Scientist: The target is a Sporulation stage II protein D amidase enhancer LytB N-terminal domain-containing protein from Actinomycetes.

Its sequence: MSKRTLSLISRLTAVILGGTVLAATQAPASAAERNGKCDSGEFCYYFNSGNKGSVSDLGGSVADYGAKQPGCYEFKGQGSGKGKCVKNAAASVWNRTGQTVRVYYNSDYSGAHQDFKKGGKGDLNPRLKNQNASHKPLSSGPTECRTDGTNTKPPTTILVYRTSQGRVERVKFKYYVKNVLPNEWGPRWPKASLRAGAMAVKSYGWYWALHSTRRTPWGDCFDVHDDTSSQVYRPGSATAAASAAVDATWKTRMTRSGKILQAQYCKDTTACPAWQDGNWMSQHGSRDKADAGWSHSRILKHYYRNIVLRD

The starting minibinder, of 73 residues: MKMTEEDKRFLNQFGGFSRIQLNRKWLEDPEFVESLRRILREYRQTEKYEPLVALLKKYLSEEDYRRLMEGVE

Backbone model:
């Protein structure tokens, strides 16, 4: 479970006059100092296989280690290889960062490569042993999070980043939808409006379960946040009316060209007008249309362009 | 300014923050703003931070950017 480590250094002095200084950190967090130890948060090369020999501790991306002293990145830890440039001289790695790190054959992140997942420890492969010339953390963008969902079958679960707790929870997908809807649609709104909302909430969550490449700062996959940066999920918030709307629409999926729609929604007409690209439904608009006697299907087709509602 | 698809994909790693480009009313929603500030604080020590800030500068007015970042530190 990731939690922001409090680095309450200098600010604590002012509080001392009027309050208690928190001692959550015994030493201030320091900028990366290459100290010859593989500390938490660092990416580390070792001179010998099996994580033996001198270590070079690095942070972030390095496009060019330098070929020659002085000025190259060096092995600084005790042991064999101490003082040598790390370029083309490493045999093994320990990735203590929160991200997958890719090691490259050439400078500037090119050529043959090998990936080391977060926490990963082990030898460079024969192509890269003594041929390491750059490295960088991989962004989460290229790899989608795993799911059992498809464009015709909803996922069993959805990965929800619980923002206040700083952790990812695997939530049963139908439970998720029931515990989003009452926080996004008014609980006493007409049945057709709640059903339109249920379809939008489901389609949004389903889309991200299929397509998310999102990663927490420490590298864990997730599909959606539990707040307004995605849609508001509050466990235990399901109501009878919202649950009934979700149940009544659960067999139906909303697609465009055979794919689950990334259904988006906005509070009202003033929040939506610039975005009438056929992917947005007005929440209050759905209420107004339901008050005017519209079915949820008609409401959805009014706001979402070129959709098909299928069982 | 219209956000490119590449920029939208990058921002969507953090949530639906590309919505800011579509309608500035999102910046008047305190829950949305605090969600964006939380993301900025959480990713500050990662390689994603500088590109995220650069994109926010690109798509927000100078005033909106300044006001956002005042709450991030």
């Amino acid at each position: 479970m990731s939690k922001r480590t409090l680095s309450l250094i200098s600010r604590l002095t002012a509080v001392i006059l009027g309050g208690t200084v928190l001692a959550a950190t015994q030493a201030p967090a320091s900028a990366a100092e290459r100290n010859g130890k593989c500390d938490s948060g660092e990416f580390c090369y070792y001179f010998n296989s099996g994580n033996k020999g001198s270590v070079s501790d690095l942070g972030g991306s390095v496009a060019d280690y330098g070929a020659k002293q002085p000025g190259c990145y060096e092995f600084k830890g005790q042991g064999s290889g101490k003082g040598k440039c790390v370029k083309n001289a490493a045999a093994s790695v320990w990735n203590r960062t929160g991200q997958t790190v890719r090691v490259y054959y050439n400078s500037d992140y090119s050529g043959a490569h090998q990936d080391f997942k977060k926490g990963g420890k082990g030898d460079l492969n024969p192509r890269l042993k003594n041929q390491n010339a750059s490295h960088k953390p991989l962004s989460s963008g290229p790899t989608e999070c795993r799911t059992d969902g498809t464009n015709t079958k909803p996922p069993t679960t959805i990965l929800v980043y619980r923002t206040s707790q700083g952790r990812v929870e695997r939530v049963k997908f139908k439970y998720y939808v029931k515990n989003v809807l009452p926080n996004e649609w008014g609980p006493r709104w007409p049945k057709a409006s709640l059903r339109a909302g249920a379809m939008a909430v489901k389609s949004y969550g389903w889309y991200w379960a299929l397509h998310s490449t999102r990663r927490t700062p420490w590298g864990d996959c997730f599909d959606v946040h539990d707040d307004t940066s995605s849609q508001v999920y509050r466990p235990g918030s399901a109501t009878a009316a919202a649950s009934a709307a979700v149940d009544a629409t659960w067999k139906t999926r909303m697609t465009r060209s055979g794919k689950i729609l990334q259904a988006q929604y906005c509070k009202d007409t003033t929040a939506c007008p610039a975005w009438q690209d056929g992917n947005w439904m007005s929440q209050h608009g759905s209420r107004d249309k339901a008050d005017a006697g519209w079915s949820h299907s008609r409401i959805l087709k009014h706001y979402y362009r070129n959709i098909v509602l299928r069982d | 300014m219209k956000m490119t698809e590449e920029d939208k994909r990058f921002l969507n790693q953090f949530g639906g923050f590309s919505r800011i480009q579509l309608n500035r009313k999102w910046l008047e929603d305190p829950e949305f703003v605090e969600s964006l500030r939380r993301i900025l604080r959480e990713y500050r020590q990662t390689e994603k931070y500088e590109p995220l800030v650069a994109l926010l500068k690109k798509y927000l007015s100078e005033e909106d950017y300044r006001r956002l970042m005042e709450g991030v530190e």

How does the binder sit?

Colleague: All structures and outcomes here are computed predictions, not measurements. In binder helix 1, Asn12 rests against target Trp208. Binder Arg19, Leu22 and Trp26 gather around target Trp280. Binder helix 4 runs past target Tyr161, Pro217, Asp227 and Thr228.

Scientist: What happens with Tyr43Lys and Glu47Arg?

Colleague: The mutant ranks far worse than the start. Tyr43, in helix 4, hydrogen-bonds to the backbone of target Arg215 and lies against Thr216 and Pro217, while binder Glu47 has no stable partner. The mutant cannot be placed reliably. Losing the ring may be responsible, but neither change is isolated.

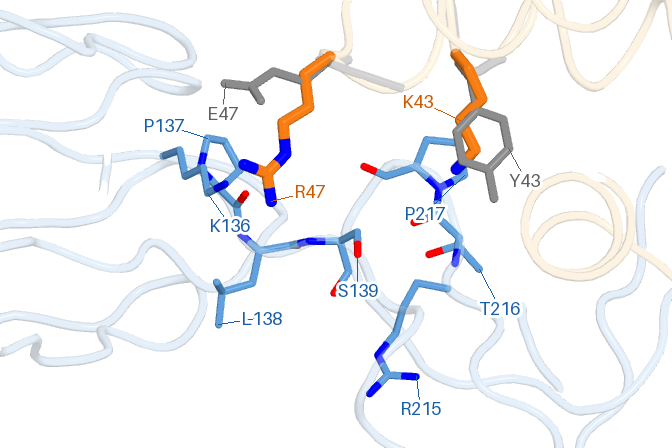
Tyr43Lys and Glu47Arg on the earlier pose near target Arg215 and Pro217, with old side chains gray, new ones orange and target residues blue. Throughout, dashed lines are the polar contacts of just the one model drawn; the text follows the consensus of the predictions, so the two can differ.

Scientist: And Ser18Asn, in helix 2?

Colleague: Predicted binding is reduced. Serine makes no lasting contact, and asparagine only grazes target Tyr204, Gln264 and Trp280. The binder shifts, its Arg19 losing a hydrogen bond to target Thr228, and its Leu22 and Trp26 leaving Trp280.

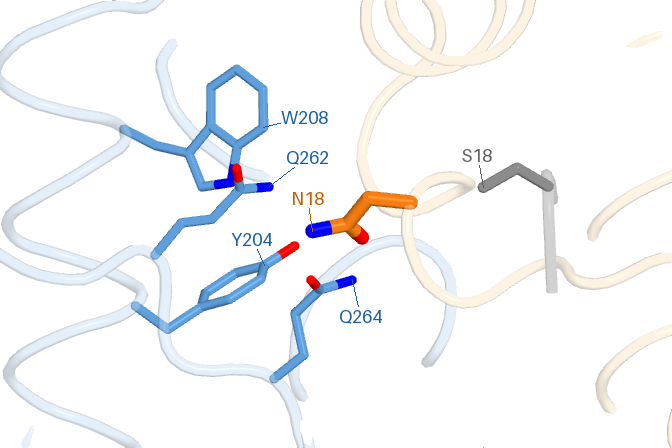
Ser18Asn on the new pose, near target Tyr204 and Gln264.

Scientist: What about Ser35Tyr with Glu42Asn?

Colleague: That is expected to hurt badly. In helix 4, Ser35 hydrogen-bonds to target Asp227 and Thr228, and Glu42 to target Tyr161. No dependable pose emerges for the mutant. Tyrosine may be too bulky, or asparagine too short.

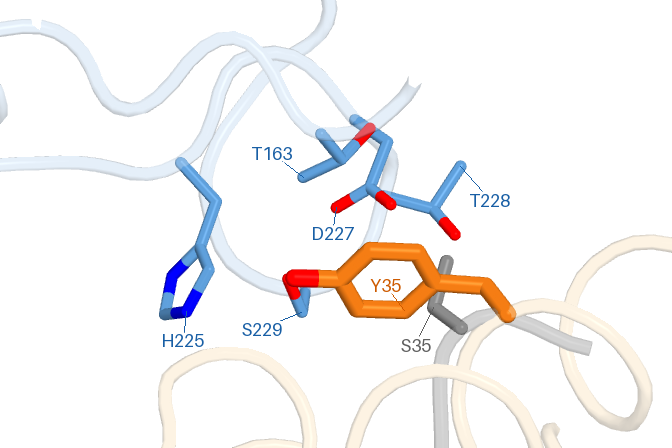
Ser35Tyr on the earlier pose, beside target Asp227 and Thr228.

Scientist: How do Gln13Leu and Glu47Thr fare?

Colleague: They rank far worse, leaving the binder's placement uncertain. Gln13, in helix 1, only brushes target Arg214 and Phe222, and the binder's loop residue Glu47 holds nothing steadily, so the contacts don't explain it.

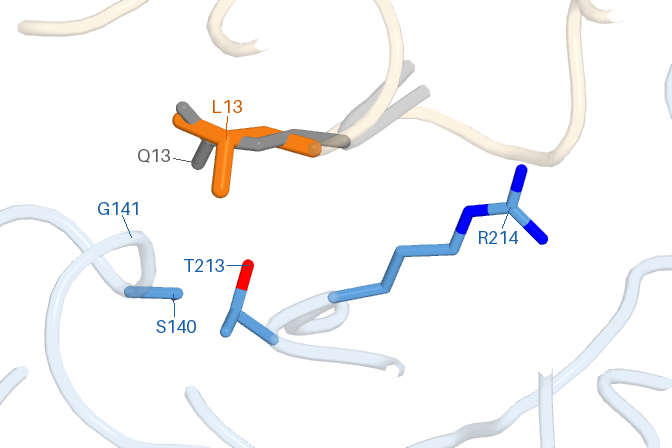
Gln13Leu on the earlier pose, near target Thr213 and Arg214.

Scientist: And Phe14Trp?

Colleague: The modelled interaction gets much weaker, with no trustworthy pose. Phe14, in helix 1, hydrogen-bonds through its backbone to target His225. Tryptophan has the same backbone, so perhaps its larger ring doesn't fit.

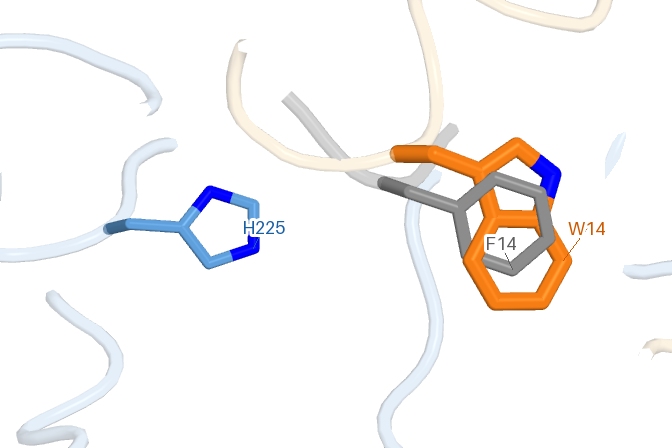
Phe14Trp on the earlier pose, beside target His225.

Scientist: What does Asn23Asp do?

Colleague: It ranks worse. This loop asparagine hydrogen-bonds to the backbone of target Thr270 and Ala271, whereas aspartate merely skims Ala274. The binder moves, losing contacts with target Thr228 and Trp280. A negative charge may sit poorly near backbone carbonyls.

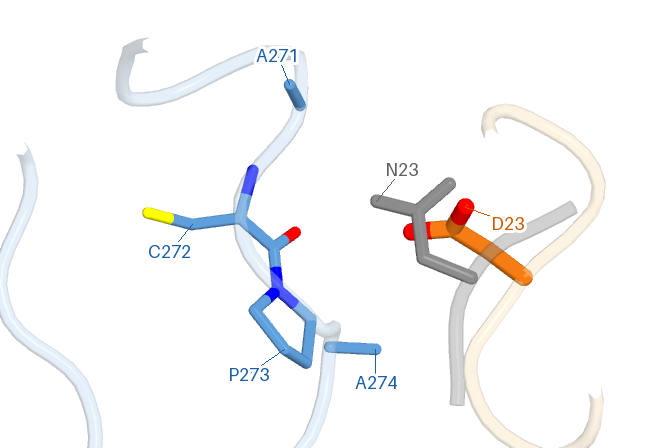
Asn23Asp on the new pose, near target Ala271 and Ala274.

Scientist: And Asn12Gln with Tyr43Leu?

Colleague: Predicted binding is sharply reduced, and no clear pose remains. Glutamine lengthens the side chain lying against target Trp208, while leucine lacks tyrosine's hydroxyl for the backbone of target Arg215. Either could be responsible.

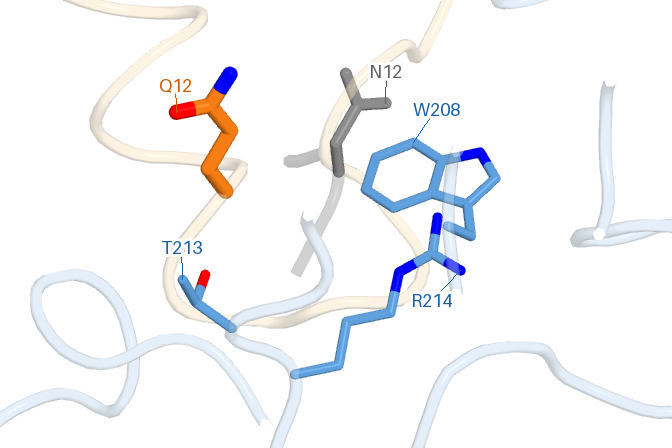
Asn12Gln on the earlier pose, near target Trp208 and Arg214.

Scientist: How about Asn23Arg?

Colleague: It ranks far worse. The compact amide that meets target Thr270 and Ala271 becomes a long, charged side chain. That may not suit this stretch of backbone, though there is no reliable pose to show why.

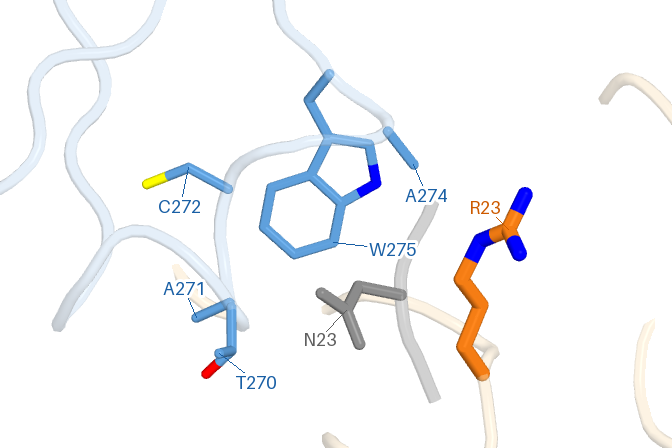
Asn23Arg on the earlier pose, beside target Thr270 and Ala271.

Scientist: What comes of Asn12Asp and Leu22Gly?

Colleague: Predicted binding is improved, and this mutant becomes the incumbent. Asp12 keeps asparagine's packing against target Trp208 and its backbone hydrogen bond to Arg214. In helix 2, Gly22 gives up leucine's packing against target Trp275 and Trp280. The binder resettles, and its Gln45 gains a hydrogen bond to target Tyr73. Aspartate's charge may suit the nearby arginine, or glycine may allow the move; their effects can't be separated.

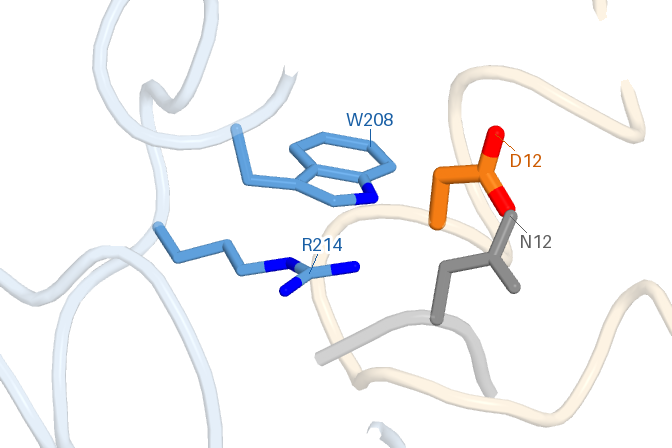
Asn12Asp beside target Trp208 and Arg214.

Scientist: And Gly15Trp with Glu31Tyr?

Colleague: The pair ranks far below the new incumbent. Loop residue Gly15 only brushes the target, and tryptophan does settle against target Ser229. But Tyr31, in helix 4, loses glutamate's backbone hydrogen bond to target Thr228, and the shifted binder loses bonds to target Cys272 and Tyr73. The added bulk may displace it.

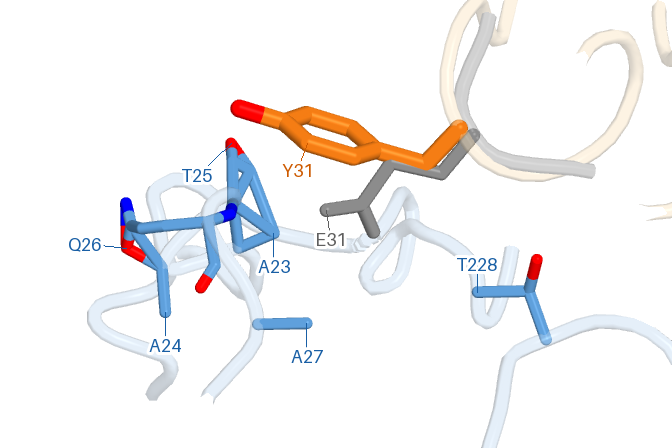
Glu31Tyr on the new pose, near target Thr25, Gln26 and Thr228.

Scientist: What about Asn23Phe?

Colleague: Predicted binding is essentially unchanged, so the incumbent stays. Hydrogen bonds to the backbone of target Thr270 and Cys272 give way to packing against Ala271. Binder Arg19 gains a bond to target Gln264, while Gln45 loses its bond to target Tyr73. The exchanges seem to cancel.

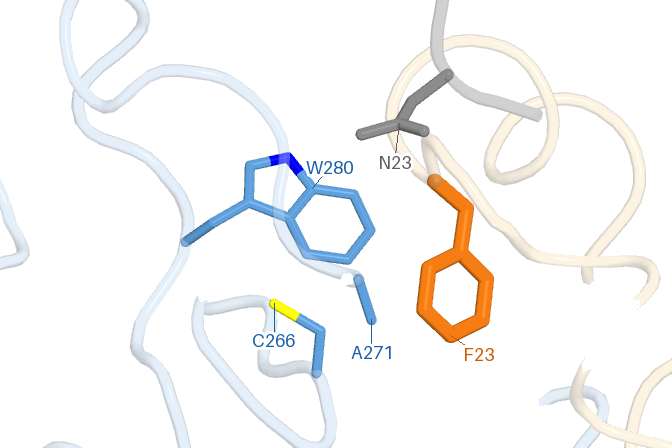
Asn23Phe on the new pose, near target Ala271 and Trp280.

Scientist: How do Gly16Ile and Glu31Ile compare?

Colleague: The modelled interaction gets weaker. Loop residue Gly16 bonds backbone to backbone with target Ser229, whereas isoleucine finds no steady contact, perhaps because its branching prevents close approach. Ile31 trades the bond to target Thr228 for packing against target Leu12, and binder Phe32 and Glu42 lose packing.

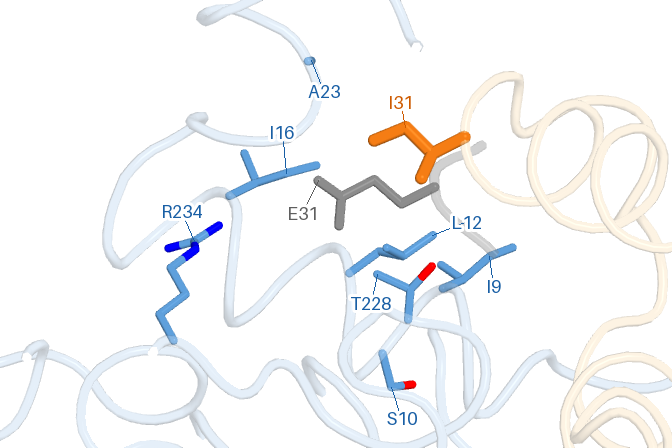
Glu31Ile near target Leu12 and Thr228.

Scientist: And Gly15Ala with Arg38Glu?

Colleague: They are expected to hurt greatly, and the pose becomes unreliable. Arg38, in helix 4, lies against target Thr163 and forms a salt bridge with Asp227, which glutamate would probably repel. Alanine might also crowd the binder's loop.

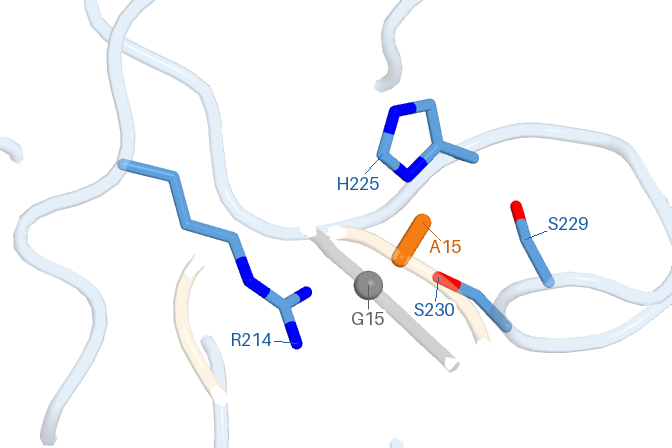
Gly15Ala on the earlier pose, near target His225 and Ser229.

Scientist: What does Ser18Asn do on this incumbent?

Colleague: Here it ranks better and is carried forward. Replacing an unengaged serine, Asn18 only lightly touches target Gln262, Gln264 and Trp280. As the binder shifts, its Arg19 and Arg38 engage target Ser229 and its Arg24 bonds backbone to backbone with target Ala271, although bonds to target Cys272 and Tyr73 go. The same change ranks worse on the starting design, so its effect appears to depend on Asp12, Gly22 or both.

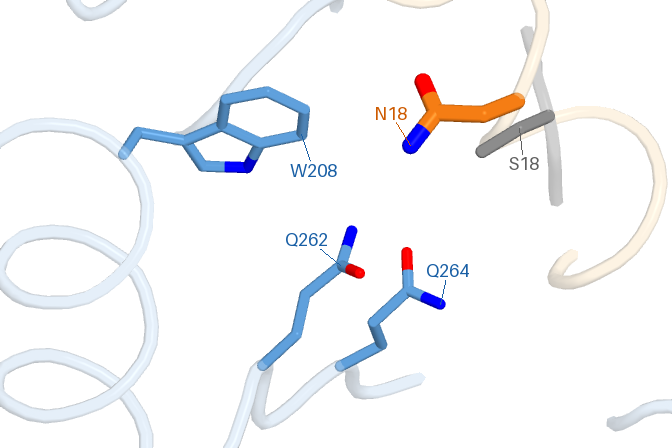
Ser18Asn near target Trp208, Gln262 and Gln264.

Scientist: And Lys2Glu with Trp26Leu?

Colleague: The modelled interaction gets stronger, making this the incumbent. Binder position 2 has no stable contact either way. Trp26, in helix 3, has by now lost its hold, whereas leucine packs against target Trp280. The binder's Asn18 now meets target Trp208 and Gln262, and its Asn23 bonds to target Ala271, while its Arg19 and Arg24 give up some contacts. Leucine's fit is a plausible cause, but it isn't tested alone.

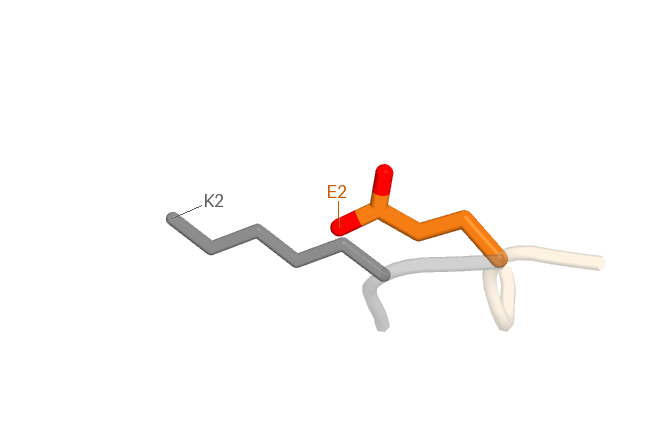
Lys2Glu, with no target residue close enough to draw.

Scientist: Which design is best overall?

Colleague: That one, carrying Lys2Glu, Asn12Asp, Ser18Asn, Leu22Gly and Trp26Leu. It ranks far better than the start, with a confidently predicted interface.

Its sequence: MEMTEEDKRFLDQFGGFNRIQGNRKLLEDPEFVESLRRILREYRQTEKYEPLVALLKKYLSEEDYRRLMEGVE

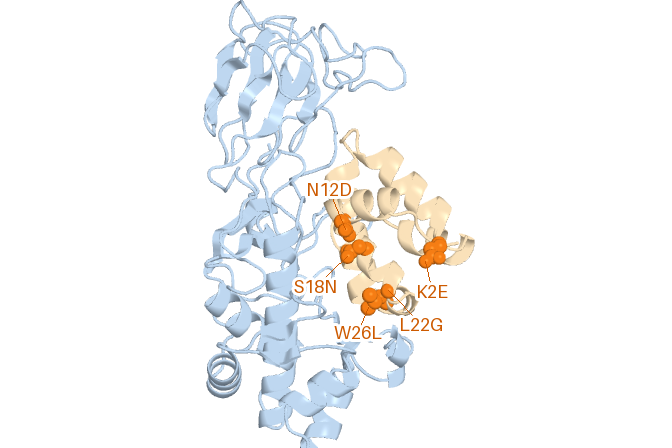
The final complex, with the target pale blue, the binder pale orange and side chains that differ from the start as orange spheres.

Scientist: What does this target want from a binder?

Colleague: The predictions favor compact polar residues, Asp12 and Asn18, against target Trp208, and hydrophobic Leu26 against target Trp280, in a binder carrying Gly22. Exposed target backbone takes hydrogen bonds from binder Arg19, Asn23 and Lys25. Along helix 4, the favored design offers small, polar Ser35 to target Ser229, positive Arg38 to Asp227, Glu42 to Tyr161 and aromatic Tyr43 to Pro217. Just beyond, its Gln45 reaches target Tyr73.

They disfavor tryptophan at binder position 14 and aspartate or arginine at 23, where phenylalanine is tolerated. Enlarging Gly15 or Gly16, or replacing Glu31 or those helix 4 residues, also looks risky, though that evidence comes from paired changes. And as Ser18Asn shows, a change expected to hurt in one design can be expected to help in another.